Designing a minibinder for flagellar FliJ

The target is the flagellar FliJ protein of Salipiger marinus.

Target sequence: MTGKTSDLGELRHITSLLRARALEDVRRERLEEDRLRAEQGEIDRMREAARSAAQAVSLQRLIGADTLWQGWLTSRRMEINRQMAMVRARQAHHLAVARLAFSRDEAVASLQSRERQARQSDAERQQAQKLEALLFLRRLQAVDQAETS

Starting binder sequence: GEVSSDDDNEEEIANLEESIRILRENLRLQRRPLRKLRREGKDQKGIRAPEAYIAKVERALRRLERRLRRAQ

The two are predicted to dock like this:
């Protein structure tokens, strides 16, 4: 009995560590996605600012349209899109791992809870049986006193 | 008359100030990502076009700033 309780505690320790690692992996990929979204927004603002400057009548002859710069911005946006697709693929994997780790940790926690409840119930029954035994002994003691008197 | 000349000068100053504002904002937005790329050292082919564009905008900005000083 004590070996099973120790094994379940050790298993819970392992499942809780795997759950924490899976959560950290999910968190890491979310932070990378946030970084890439910020870069996308930055590129979009650069494209808009360059376009607005090129279209302003007072600036058109000074800087004009720059197809090489627009090409560079487009290429950069495409590269960020490719990196985002890779991050999203890794997120799907890490979420699947995290769901499994959560499920396993919850199952072990449920087993621990049921075992604690069973032990508590058994302990309560044993205490009730001890009280009944003490009351029975006092009754026998009272009977003995009455017979010797 | 002279009223027309004063109004034209004030309008030119306003137009120059707005153009300078646009170019400064443009430069601010373009420079930030370029600094990140240089720091990472990854992009071996992609720096010439950003640098050329920024240099062009910087030259335009210096020209407009000089015009503004002369108009004031």
């Amino acid at each position: 009995m004590t070996g099973k309780t120790s094994d379940l505690g050790e298993l819970r320790h392992i499942t809780s560590l795997l759950r924490a690692r899976a959560l950290e992996d999910v968190r890491r990929e979310r932070l990378e996605e946030d970084r890439l979204r910020a870069e996308q927004g930055e590129i979009d603002r650069m494209r808009e600012a360059a376009r607005s400057a090129a279209q302003a009548v007072s600036l058109q002859r000074l800087i004009g349209a720059d197809t090489l710069w627009q090409g560079w911005l487009t290429s950069r946006r495409m590269e960020i899109n490719r990196q985002m697709a890779m991050v999203r693929a890794r997120q799907a994997h890490h979420l699947a791992v995290a769901r499994l780790a959560f499920s396993r940790d919850e199952a072990v926690a449920s087993l621990q809870s049921r075992e604690r409840q069973a032990r508590q119930s058994d302990a309560e029954r044993q205490q009730a049986q001890k009280l009944e035994a003490l009351l029975f002994l006092r009754r026998l003691q009272a009977v003995d006193q009455a017979e010797t008197s | 008359g002279e009223v027309s000349s004063d109004d034209d000068n004030e309008e030119e100053i306003a137009n120059l100030e707005e153009s300078i504002r646009i170019l400064r904002e443009n430069l601010r937005l373009q420079r930030r990502p370029l600094r990140k790329l240089r720091r990472e050292g990854k992009d071996q082919k992609g720096i010439r076009a950003p640098e050329a564009y920024i240099a062009k905008v910087e030259r335009a900005l210096r020209r407009l700033e000089r015009r503004l000083r002369r108009a004031q």

The structures and binding effects described here all come from prediction, not measurement.

Mutant 1. Problem: In the binder's second helix, neither Val57 nor Leu64 keeps contact with the target. What follows from changing valine 57 to alanine and leucine 64 to glutamate? Solution: Predicted binding is about the same, so the starting design remains the current lead. Ala57 grazes the target's Leu62, Glu64 rests against the target's Val57, and binder Asn26 gains a hydrogen bond to the backbone of target Ala50. These additions bring no apparent net benefit.

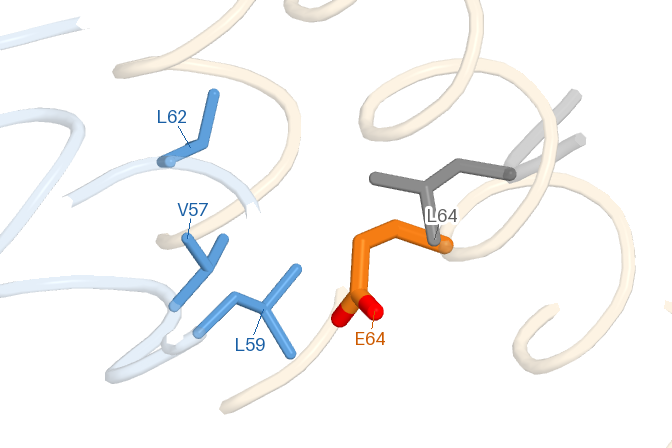
Binder leucine 64 to glutamate near target Val57, Leu59 and Leu62, with the old side chain gray, the new one orange and target residues blue. Dashes in these pictures mark polar contacts in a single prediction; the text follows the consensus of the predictions, so the two can differ.

Mutant 2. Problem: Binder Arg32, in the first helix, forms a salt bridge with target Glu42, while Tyr53, in the second, lies against target Asp66 and Trp69. What if we change arginine 32 to tryptophan and tyrosine 53 to tryptophan? Solution: The mutant is far less likely to bind, by the model, and is dropped. It has no reliable predicted placement. Lost charge pairing, crowding at position 53, or both could be responsible.

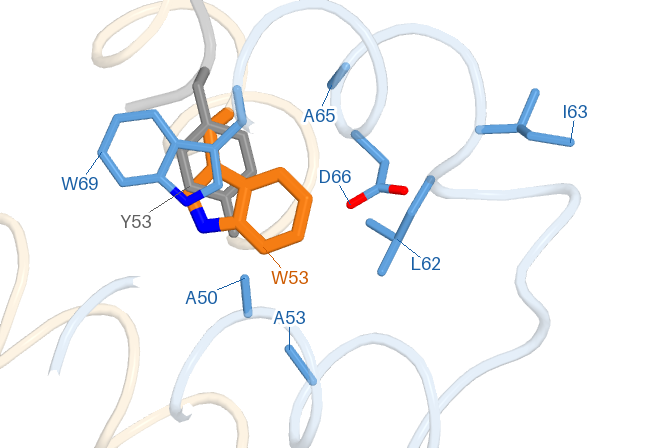
Binder tyrosine 53 to tryptophan, with target residues including Ala65, Asp66 and Trp69.

Mutant 3. Problem: Binder Leu64 has no lasting contact with the target. What is the effect of leucine 64 to glycine alone? Solution: Predicted binding is weaker, and the leucine stays. Glycine makes no lasting contact either, so contacts do not explain the result. Its flexibility may loosen the second helix.

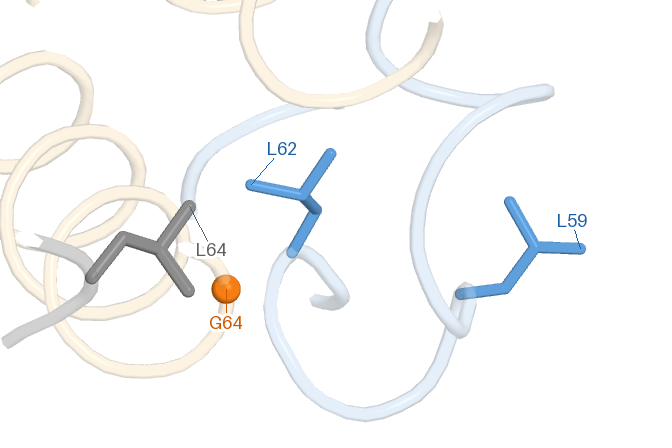
Binder leucine 64 to glycine near target Leu59 and Leu62.

Mutant 4. Problem: Gln30, in the binder's first helix, hydrogen-bonds to the backbone of target Met46 and nestles against Met46 and Trp69. How does glutamine 30 to lysine fare? Solution: Predicted binding is much weaker, and the mutation is discarded. The model cannot settle on a bound arrangement. A neutral amide probably suits this spot because it can bond to the backbone without pushing a charge between largely nonpolar side chains.

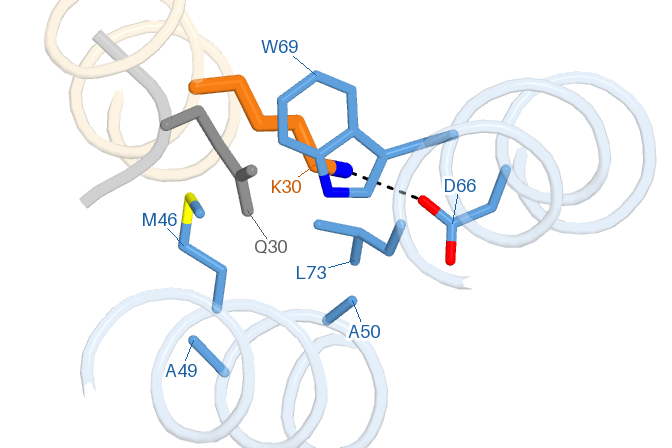
Binder glutamine 30 to lysine, with target residues including Met46, Ala50 and Trp69.

Mutant 5. Problem: In the binder's second helix, Lys56 brushes target Leu62 and Ala60 has no regular partner. What comes of lysine 56 to glutamate with alanine 60 to leucine? Solution: By the model, this mutant is less likely to bind, so neither mutation is kept. Yet Glu56 meets target Ala65, and Leu60 meets target Val57 and Leu62. A negative charge near target Asp66, or excess bulk at position 60, may outweigh those contacts.

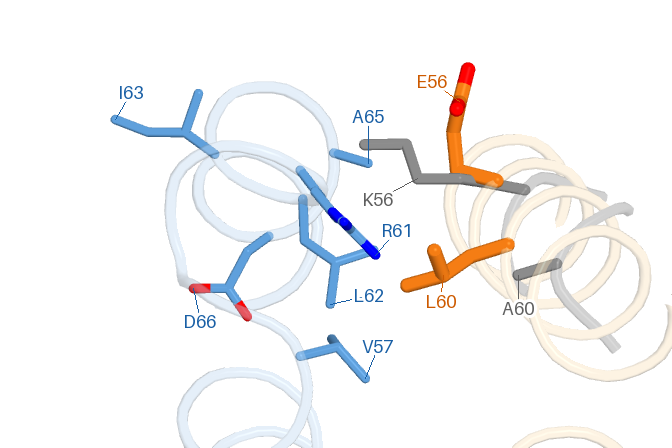
Binder lysine 56 to glutamate and alanine 60 to leucine, with target residues including Val57, Leu62, Ala65 and Asp66.

Mutant 6. Problem: Binder Leu37, in the first helix, leans on target Trp72, and binder Tyr53 on target Asp66 and Trp69. What happens with leucine 37 to isoleucine and tyrosine 53 to phenylalanine? Solution: Predicted binding is far weaker, and the current lead stands. No trustworthy complex emerges. Phenylalanine lacks the hydroxyl that may suit the polar surroundings of Asp66, while isoleucine branches closer to the backbone and may fit the helix poorly. Either could be the cause.

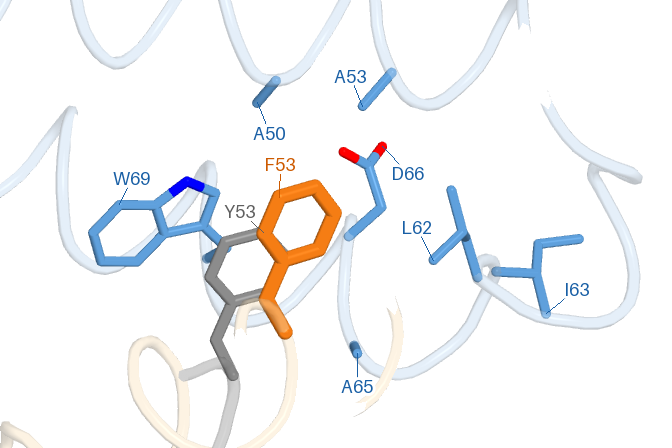
Binder tyrosine 53 to phenylalanine, with target residues including Ala65, Asp66 and Trp69.

Mutant 7. Problem: Binder Ser19 and Leu23, in the first helix, and Arg63, in the second, all lack consistent target contacts. What results from serine 19 to asparagine, leucine 23 to valine and arginine 63 to histidine? Solution: Predicted binding is stronger, and this mutant becomes the current lead. Asn19 touches target Ala56 and hydrogen-bonds to its backbone, Val23 fits against target Ala53 and Val57, and His63 rests on target Arg61 and hydrogen-bonds to it. Binder Asn26 gains a bond to the backbone of target Ala50, and binder Ala60 reaches target Val57. Binder Ile22 and Leu37 lose their contacts with target Ala53 and Trp72, respectively. Compact side chains may suit this alanine-rich stretch, and histidine may ease repulsion from Arg61, but no single mutation can be credited.

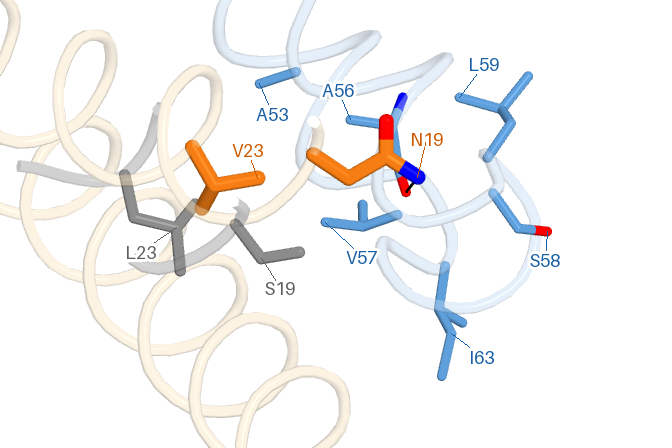
Binder leucine 23 to valine and serine 19 to asparagine, with target residues including Ala53, Ala56 and Val57.

Mutant 8. Problem: Ala52, in the binder's second helix, stays clear of the target. What does alanine 52 to leucine do? Solution: Predicted binding is essentially unchanged, and the mutation is not adopted. Leu52 reaches target Ala65, but this contact may be too peripheral to matter.

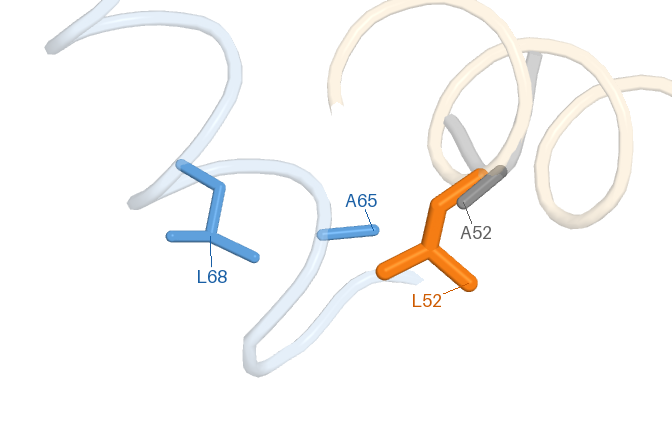
Binder alanine 52 to leucine beside target Ala65 and Leu68.

Mutant 9. Problem: In the current lead, Arg32 only skims target Glu42, and Ile47, in the second helix, has no stable target contact. How do arginine 32 to lysine and isoleucine 47 to threonine compare? Solution: The mutant is about as likely to bind, by the model, so the current lead is retained. Lys32 also skims Glu42, and Thr47 finds no partner. With the charge preserved, the interface probably changes little.

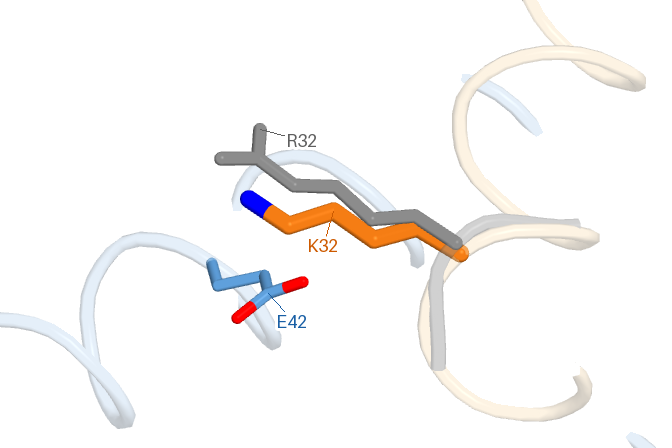
Binder arginine 32 to lysine near target Glu42.

Mutant 10. Problem: Binder Lys56 now sits against target Ala65, and binder Leu64 lightly touches target Ala56 and Val57. What about lysine 56 to glutamine with leucine 64 to glutamine? Solution: Predicted binding holds level, and neither mutation carries forward. Gln56 contacts target Leu62 and Ala65, Gln64 keeps the same light touch, and binder Ala49 picks up target Trp72. Position 56 apparently does not require a positive charge, nor position 64 a hydrophobic side chain.

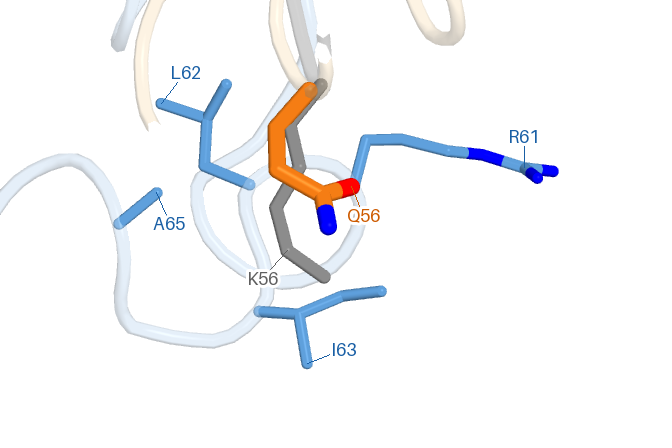
Binder lysine 56 to glutamine near target Arg61, Leu62, Ile63 and Ala65.

Mutant 11. Problem: Binder Arg32 makes glancing contact with target Glu42, while binder Tyr53 covers target Ala65, Asp66 and Trp69. What follows from arginine 32 to asparagine and tyrosine 53 to histidine? Solution: The model finds the mutant much less likely to bind, and it is set aside. Its position on the target is uncertain. Histidine's smaller ring may fill the site poorly. Tryptophan, phenylalanine and histidine at 53 all accompany large predicted losses, which points to tyrosine's shape and hydroxyl, although each comes with a second mutation.

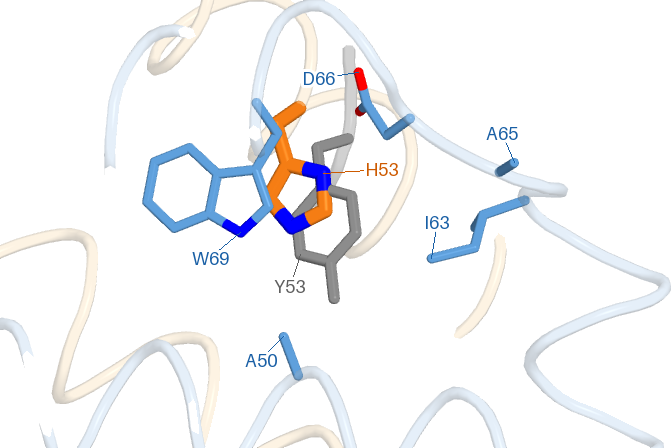
Binder tyrosine 53 to histidine, with target residues including Ala65, Asp66 and Trp69.

Mutant 12. Problem: Binder Asn19 touches target Ala56 and hydrogen-bonds to its backbone. How does asparagine 19 to tyrosine affect the design? Solution: Predicted binding is weaker, so asparagine remains. Tyr19 still lies against Ala56, but the hydrogen bond is gone. The short amide seems better placed to reach the backbone than a long aromatic side chain.

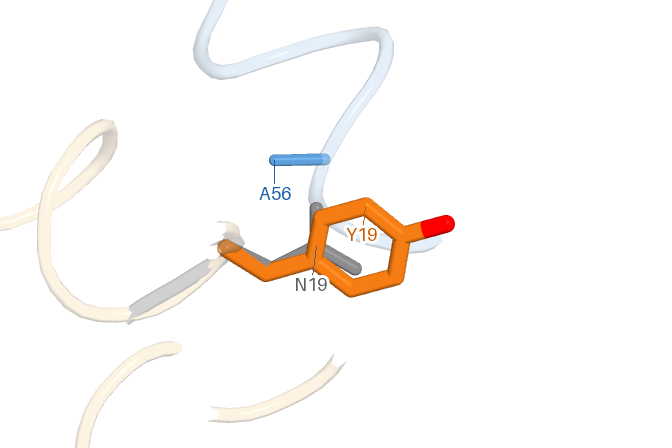
Binder asparagine 19 to tyrosine beside target Ala56.

Mutant 13. Problem: Pro50, in the binder's second helix, rests on target Trp69. What is the effect of proline 50 to leucine? Solution: The mutant is more likely to bind, by the model, and takes over as the current lead. Leu50 keeps the Trp69 contact. Binder Leu37 regains target Trp72, binder Asp43 hydrogen-bonds to that tryptophan, and binder Lys56 bonds to the backbone of target Ile63, though binder Gln30 loses touch with Trp69. Leucine restores a backbone hydrogen-bond donor and remains hydrophobic, so it may steady the helix and help neighboring residues settle.

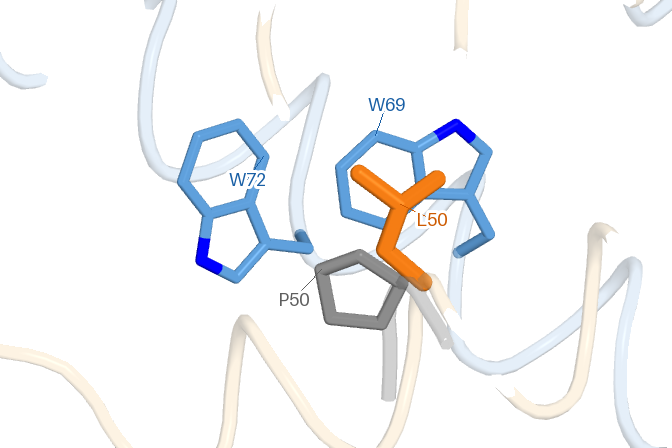
Binder proline 50 to leucine near target Trp69 and Trp72.

Mutant 14. Problem: Binder Arg32 now has no persistent target contact. What does arginine 32 to lysine do by itself? Solution: There is no appreciable change in predicted binding, and arginine stays. Lys32 just brushes target Glu42. The two positive side chains appear interchangeable at this edge of the interface.

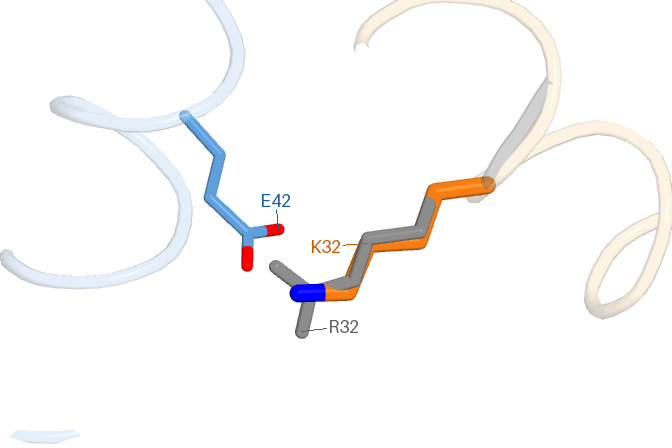
Binder arginine 32 to lysine beside target Glu42.

Mutant 15. Problem: Binder Asn26 lies against target Ala49 and Ala53 and hydrogen-bonds to the backbone of Ala50. Binder Leu50 contacts target Trp69, and binder Leu64 grazes target Ala56 and Val57. What happens with asparagine 26 to aspartate, leucine 50 to arginine and leucine 64 to aspartate? Solution: Predicted binding is far weaker, and all three mutations are dropped. The model offers no dependable placement. Each puts a charge near mostly nonpolar surface, and aspartate cannot donate a hydrogen bond as asparagine does. These are plausible causes, but their shares cannot be separated.

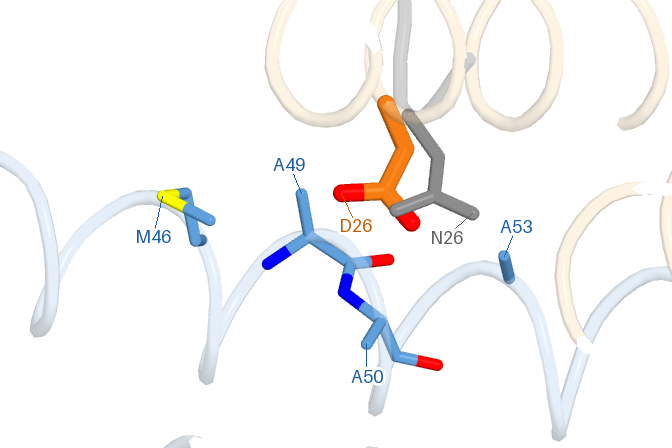
Binder asparagine 26 to aspartate, overlaid on the current lead's pose, with target Met46, Ala49, Ala50 and Ala53.

Mutant 16. Problem: Binder Pro33, in the first helix, sits against target Met46, and binder Ala49, in the second, is only just in contact with target Trp69. What results from proline 33 to glutamine and alanine 49 to isoleucine? Solution: Predicted binding is stronger, making this mutant the current lead. Gln33 spans target Met46 and Trp69, and Ile49 presses against target Leu68 and Trp69. Binder Val23 and Gln30 regain contact with target Ala53 and Trp69, respectively. Fuller enclosure of Trp69 and a first helix freed of proline may both help, though neither mutation is tested alone.

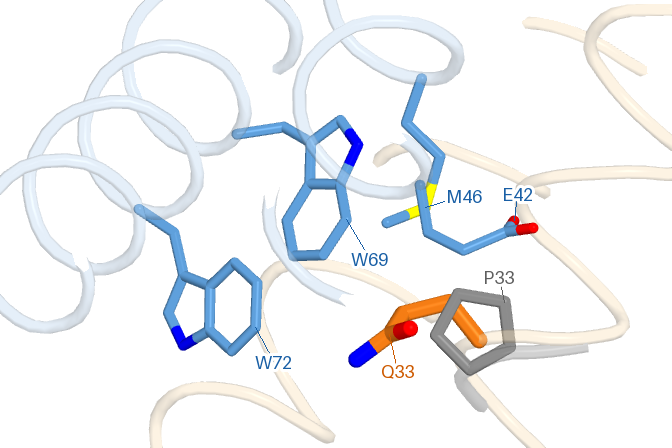
Binder proline 33 to glutamine near target Glu42, Met46, Trp69 and Trp72.

Mutant 16 is the best design overall, combining the mutations of mutants 7, 13 and 16. It has a confidently modelled interface and is far more likely to bind than the starting design, by the model.

Final binder sequence: GEVSSDDDNEEEIANLEENIRIVRENLRLQRRQLRKLRREGKDQKGIRILEAYIAKVERALRHLERRLRRAQ

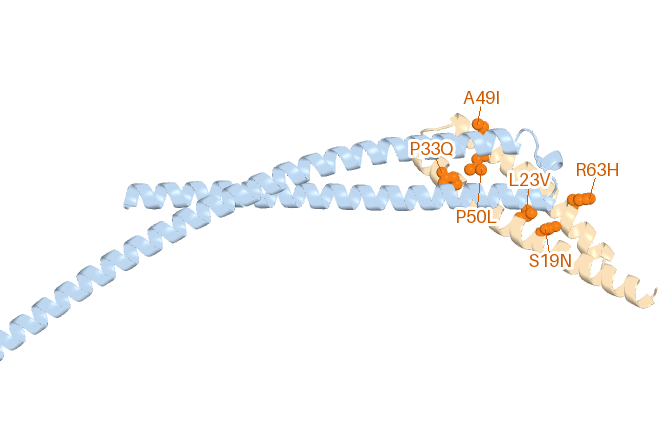
The final complex, with the target pale blue, the binder pale orange and side chains that differ from the start as orange spheres.

The predictions favor a binder that surrounds the target's Trp69. Binder Gln30 and Gln33 supply neutral amides there and also contact target Met46, while Ile49 and Leu50 supply hydrophobic bulk and Tyr53 extends across target Ala65 and Asp66. Nearby, binder Leu37 and Asp43 engage target Trp72.

Along the target's alanine-rich helix, the predictions favor compact side chains: asparagine at binder positions 19 and 26, within reach of the backbone, and valine at 23. Binder Lys56, Val57, Ala60 and His63 cover the target from Val57 to Ala65, with histidine facing Arg61. Binder Arg32 pairs with target Glu42 in the final model, though lysine does about as well in earlier designs, and positions 47, 52 and 64 tolerate some variation.

In the binder, the predictions argue against lysine at 30, tyrosine at 19, glycine at 64 and proline at 50. Less certainly, because the mutations come in groups, they discourage replacing Tyr53, putting charges at 26 or 50, and combining glutamate at 56 with leucine at 60. Added contacts alone do not ensure stronger predicted binding.